Mutational analysis of a nanobody against a STAS/SEC14 domain-containing protein

The target is a STAS/SEC14 domain-containing protein from unclassified Deltaproteobacteria.

Target sequence: MSEIVIDHSCKPIIFAKFTGPPEDQGILKYLDASDVDIARGEPYVLILEAMKLDTLSTTQRKLFASWIETNRLEIQRLCAGQAYVVPSVLQRMVIRSIFMLQPMPVAYKVFSTPKEAWEWCLERLEENNVTFEERIRTCPISA

Starting nanobody, numbered sequentially along the chain: QVQLVESGGGLVQPGRSLRLSCAASGYSKRFFRMAWYRQAPGKQRELVASITIIGLTDYADSVKGRFTISRDNGKNTVYLQMNSLKPEDTAVYYCNVGGELYWGQGTQVTVSS

Structure prediction before any mutation:
Amino acid sequence: MSEIVIDHSCKPIIFAKFTGPPEDQGILKYLDASDVDIARGEPYVLILEAMKLDTLSTTQRKLFASWIETNRLEIQRLCAGQAYVVPSVLQRMVIRSIFMLQPMPVAYKVFSTPKEAWEWCLERLEENNVTFEERIRTCPISA
Amino acid sequence: QVQLVESGGGLVQPGRSLRLSCAASGYSKRFFRMAWYRQAPGKQRELVASITIIGLTDYADSVKGRFTISRDNGKNTVYLQMNSLKPEDTAVYYCNVGGELYWGQGTQVTVSS
Repeated sequence: MSEIVIDHSCKPIIFAKFTGPPEDQGILKYLDASDVDIARGEPYVLILEAMKLDTLSTTQRKLFASWIETNRLEIQRLCAGQAYVVPSVLQRMVIRSIFMLQPMPVAYKVFSTPKEAWEWCLERLEENNVTFEERIRTCPISA
Repeated sequence: QVQLVESGGGLVQPGRSLRLSCAASGYSKRFFRMAWYRQAPGKQRELVASITIIGLTDYADSVKGRFTISRDNGKNTVYLQMNSLKPEDTAVYYCNVGGELYWGQGTQVTVSS
């Protein structure tokens, strides 16, 4: 059974990881936590790492798309960028299919490693004048 | 400020039905996921059922086949149809939206002879 890990210890960078193939309960947990994050009303960037994203069903892709649709204005207001850490073109195609259903309203980028995603997210925060503690300039995630 | 108002609770005999409603007010945005939880005396609060904006439902094993969750997205309202009620369904039922953000005050359901 896969788990969703969500780490807020380095806000405004929020890191989430599906440890295996995403399942309905893990997806709902992730999206519930995302509701809380946008309701907090603070600027953020997101890193989502998922190695088995190609296993998502059509219904599961629609869950992600419907969450974006429901929260479009809040995402536009609060999210400075979304980074996806995925291993291959297959997962990139899944991300694209979700965004064909509901376009991501903010900048996003796909990476092979968490370190690259972290560096990009810091750039997004700086470009959007979001202040953050110096300690988060070093990615805590081991590859 | 989001406010959730539950209604429809009461005292009923085993085997009977109740329909709970929860209307969200003070917020014009549709909620992605709406849920019913319950808490019996001395027990932890547990998920009974949830429904997403696209209609994907989830039920506790103890209520599958007896309870049906539904929602009206235009009214920001969630319903729980509870059929074939049993004494073990006795609890305070809470409406929940926004993940863990917003909770109703609860409505008592008591199933007893």

All structures and effects reported here come from computational prediction, not from measurement.

1. For the G99->R, L101->A variant, predicted affinity falls relative to the starting design. In CDR3, G99 only grazes target D32 and D35, whereas arginine lies against target K29 and D32 and forms a salt bridge with D32. Shortening L101 keeps the contact with target V36 but gives up A39. The new salt bridge comes with no net benefit, although the two mutations cannot be judged separately. The starting design remains the current lead.

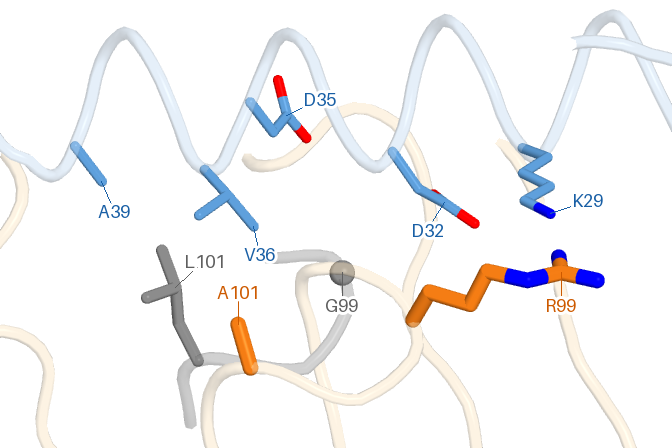
G99->R and L101->A near target K29, D32, D35, V36 and A39, with old side chains in gray, new ones in orange and target residues in blue. Only one of the repeated predictions is pictured each time, with dashes for its possible hydrogen bonds; a bond that most other predictions lack is treated as absent in the text.

2. K29->S, computed against the current lead, is strongly negative for binding. The binder's K29, in CDR1, hydrogen-bonds to target N71 and forms a salt bridge with E74. Serine keeps a bond to N71 and adds one to the T70 backbone, while binder S28 bonds to E74 and the contacts of binder F32 and I54 shift. These neutral hydrogen bonds apparently cannot replace the charge pair, and lysine is retained.

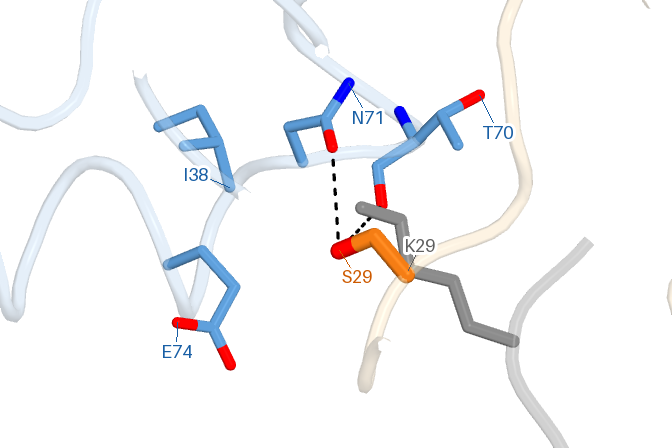
K29->S beside target T70, N71 and E74.

3. The binder is altered by F32->V and R33->L, and its modelled grip is loosened greatly. In the current lead, these CDR1 neighbors do different jobs: F32 rests against target L31, L63, S66 and W67, while R33 lies along L28 and D32 and pairs with the charge of D32. The variant cannot be placed reliably on the target. Loss of the ring, the charge or both could be responsible, and neither mutation is kept.

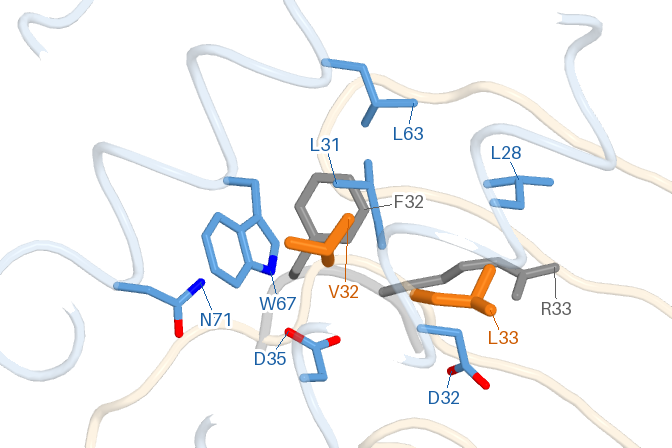
F32->V and R33->L with target L28, L31, D32, L63 and W67.

4. With I54->W, affinity for the target is expected to decrease sharply. I54, in CDR2, makes nonpolar contact with target K62 and L63, and the tryptophan variant has no dependable binding geometry. The large, rigid indole may not fit against this helix where a compact aliphatic side chain does. Isoleucine stays.

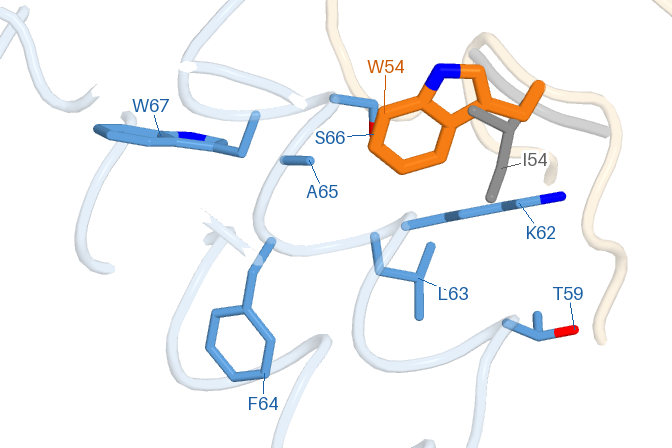
I54->W near target K62, L63 and S66, with the variant laid onto the earlier design's pose.

5. For the L101->K variant, predicted affinity stays about level. Lysine still touches target V36, presumably through its aliphatic stem, but loses A39, which suggests that the A39 contact is dispensable. Elsewhere, binder F32 gains target L28 and a backbone hydrogen bond to D35 while leaving S66, and I54 leaves K62. The same shifts occur in step 2, so they are unlikely to explain the loss there. The current lead is unchanged.

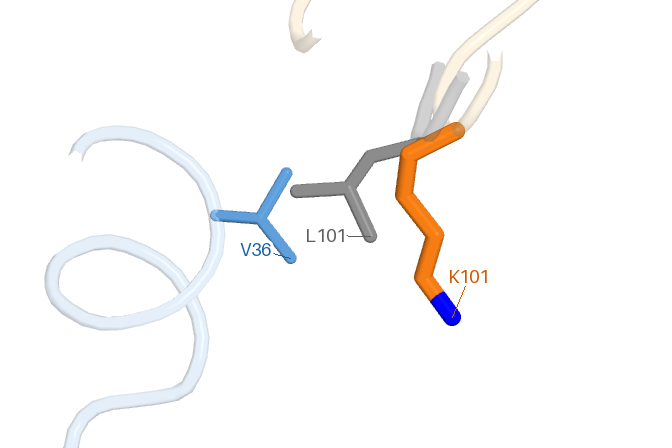
L101->K beside target V36, with the old binder laid onto the new pose.

6. The computed effect of R33->K with L56->I is strongly negative for binding. R33 normally contacts target L28 and pairs with D32, and L56, in CDR2, touches L63. Both mutations are conservative, yet the variant settles into no well-defined complex. Lysine lacks arginine's flat, multiply bonding guanidinium group, and isoleucine branches closer to the backbone than leucine. Either difference could matter, and both mutations are discarded.

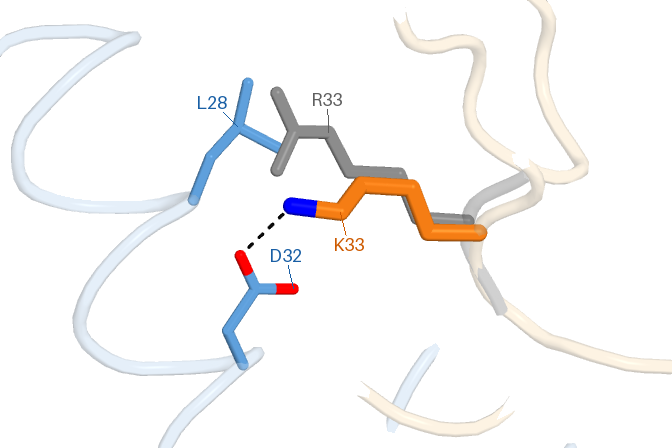
R33->K beside target L28 and D32.

7. F32->G and I54->L are introduced together, and the predicted hold on the target is loosened severely. The binding mode becomes uncertain, so no new contacts can be assigned. Glycine removes the whole ring that covers target L31, L63, S66 and W67, while leucine only reshapes the side chain facing K62 and L63. The missing ring is the likelier cause, but this step does not isolate it. The current lead stands.

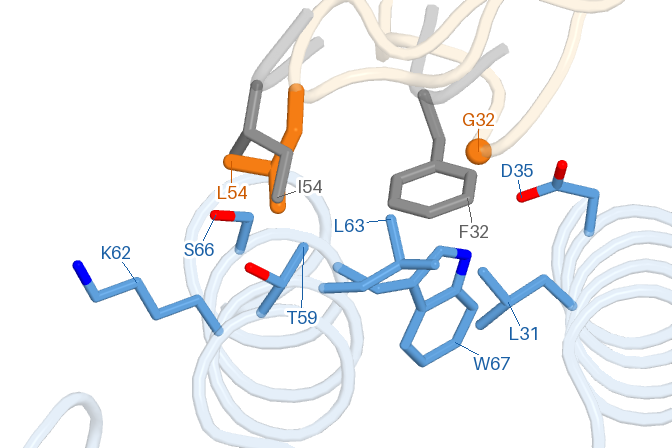
F32->G and I54->L with target L31, K62, L63, S66 and W67.

8. With Y27->L, affinity is expected to stay roughly where it is. Y27, in CDR1, only brushes target E74, and leucine makes no lasting contact with the target, although binder F32 picks up target L28. Position 27 appears peripheral to the interface, and the mutation is not adopted.

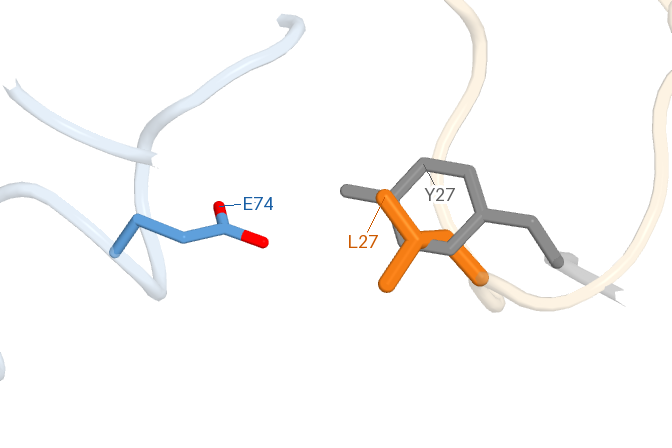
Y27->L near target E74.

9. For the R30->S, I53->P variant, modelled affinity falls. R30, in CDR1, skims target E69 and T70, and serine skims only T70. In CDR2, proline is as marginally in touch with target S66 and T70 as isoleucine is. Binder L56 gains target L28 and binder Y102 gains A39, so the contacts offer no clear account of the decline. Removing a positive charge near E69 or constraining the loop could contribute. Neither mutation is kept.

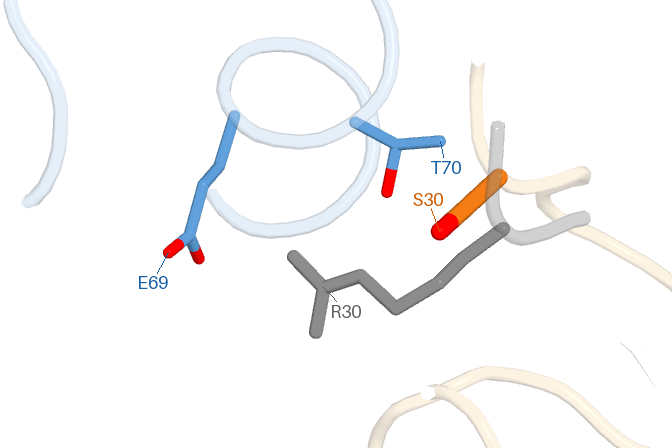
R30->S near target E69 and T70.

10. I53->L alone is computed to be negative for binding. Both side chains sit at the fringe of target S66 and T70. The variant even gains a salt bridge from binder R30 to target E69 and a contact from F32 to target L28, leaving the loss unexplained by contacts. Isoleucine may help shape CDR2, which would also fit step 9, and it is retained.

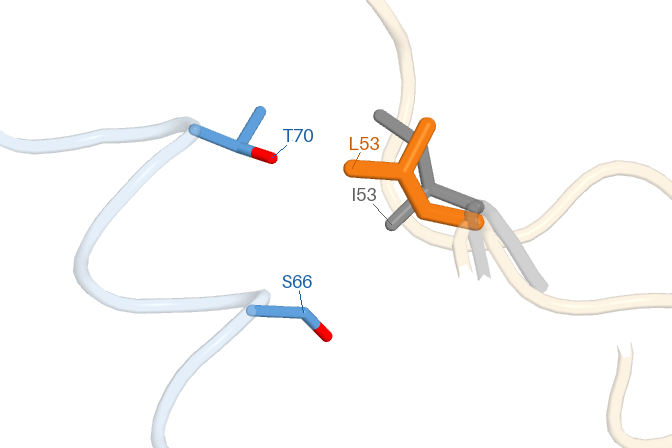
I53->L near target S66 and T70.

11. The binder is altered by L56->Y, which tightens its predicted grip. Leucine touches only target L63. Tyrosine preserves that contact, extends to T59 and D24, and hydrogen-bonds to D24. The longer aromatic side chain seems well suited to a site where a nonpolar surface adjoins an acidic residue. This variant becomes the current lead.

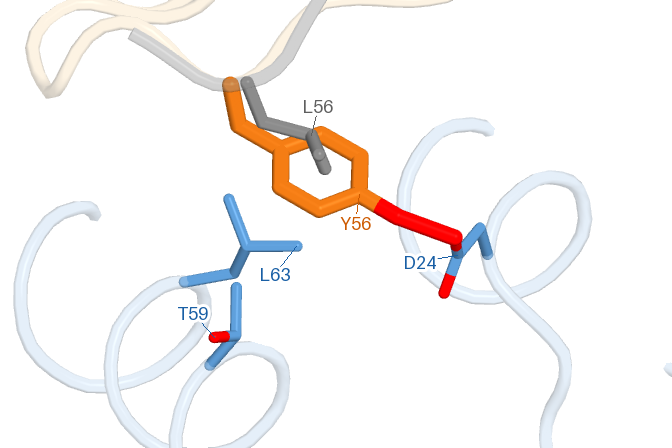
L56->Y with target D24, T59 and L63.

12. With Y56->N, affinity is expected to decrease greatly from that of the new lead. The variant has no trustworthy placement on the target. Asparagine can form hydrogen bonds, but it is probably too short to reach target D24 and too polar to cover T59 and L63 as tyrosine does. Since leucine also supports a defined complex, nonpolar bulk appears important here. Y56 stays.

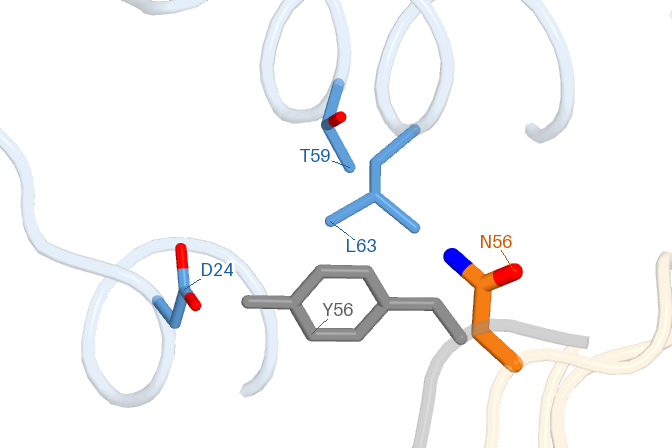
Y56->N with target D24, T59 and L63.

13. For the F32->S variant, predicted affinity falls steeply. In the current lead, F32 lies against target L31, S66 and W67, and with serine the complex is no longer well defined. This step isolates position 32 and suggests that a small polar side chain cannot cover the largely hydrophobic patch. Losing the ring could therefore be enough to account for steps 3 and 7. The mutation is dropped.

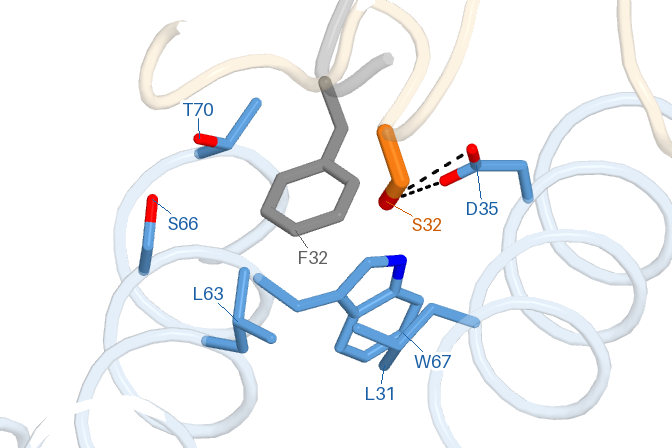
F32->S with target L31, S66 and W67.

14. E100->T, computed against the current lead, is positive for binding. Both glutamate and threonine at this CDR3 position make only glancing contact with target V36, so direct contacts do not explain the gain. One possibility is that removing a negative charge eases repulsion from target D32 and D35 on the same helix. The variant, now carrying Y56 and T100, becomes the current lead.

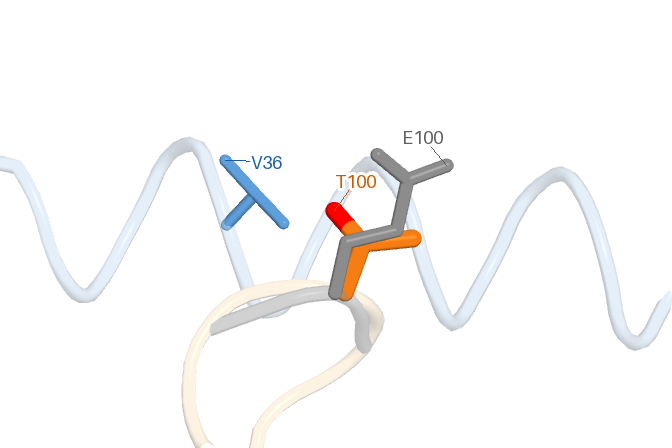
E100->T near target V36.

15. The binder is altered by K29->R and G98->I, and its modelled hold is loosened markedly. Arginine keeps the positive charge but only grazes target N71, losing lysine's hydrogen bond there and its contact and salt bridge with E74. In CDR3, G98 lightly touches target D35 and V36, whereas isoleucine presses against D32. Binder I54 also loses target S66, and L101 loses V36. The lost salt bridge echoes step 2, but added bulk at position 98 may also displace the binder. Neither mutation is carried forward.

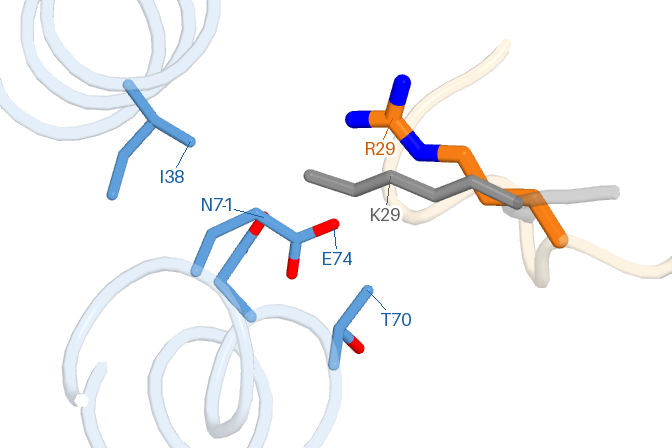
K29->R near target T70, N71 and E74.

16. With F32->Y and T52->V, affinity is expected to increase. Tyrosine keeps the ring's contacts with target L31, S66 and W67, adds T70, and hydrogen-bonds to S66 and the L63 backbone. In CDR2, T52 only skirts target L28 and L63 in the current lead, while the similarly sized but nonpolar valine sits against L63. Both changes suit their surroundings chemically, although their contributions cannot be separated. Both are kept.

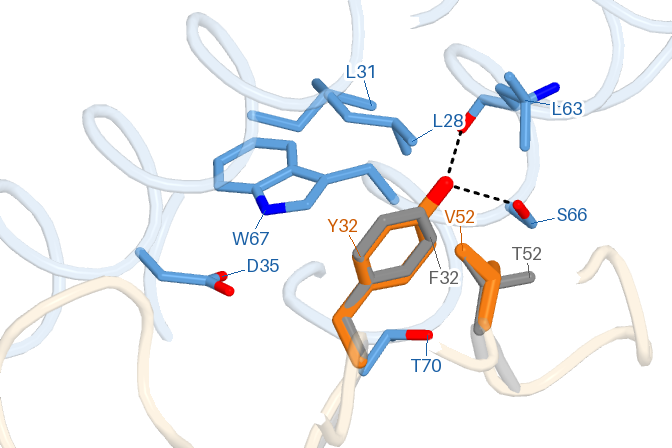
F32->Y and T52->V with target L31, L63, S66, W67 and T70.

The best design overall is the step 16 variant, which carries F32->Y, T52->V, L56->Y and E100->T. It is predicted to bind far better than the starting nanobody, and its interface is modelled with confidence.

Final sequence: QVQLVESGGGLVQPGRSLRLSCAASGYSKRFYRMAWYRQAPGKQRELVASIVIIGYTDYADSVKGRFTISRDNGKNTVYLQMNSLKPEDTAVYYCNVGGTLYWGQGTQVTVSS

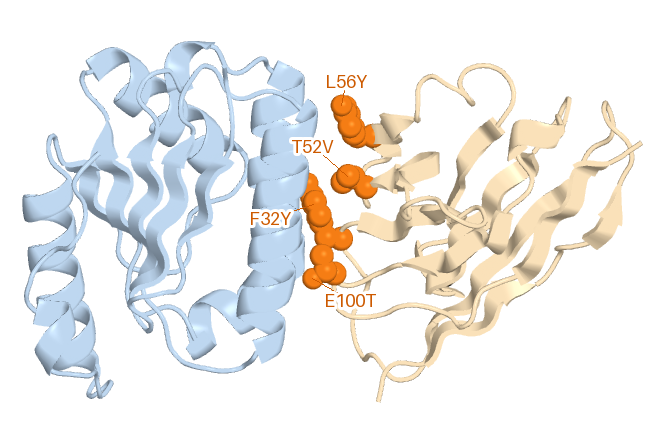
The final complex, with the target in pale blue, the binder in pale orange and side chains that differ from the start as orange spheres.

The predictions favor a binder that covers the target's helical, hydrophobic surface and secures the acidic residues around it. Binder position 32 calls for an aromatic ring against target L31 and W67, with tyrosine also supplying hydrogen bonds. Position 56 favors tyrosine, which spans target L63, T59 and D24. Compact aliphatic side chains, V52 and I54, suit the helix bearing target K62, L63 and S66. Binder K29 and R33 provide salt bridges to target E74 and D32, although R33 is only tested alongside other mutations. CDR3 contributes little direct contact: position 100 prefers threonine to glutamate, and position 101 accepts leucine or lysine against target V36.

The predictions argue against small side chains at binder position 32, asparagine at 56, tryptophan at 54, loss of the lysine at 29 and leucine in place of I53. The variants with larger residues at 98 or 99 also fare worse, though each carries a second mutation.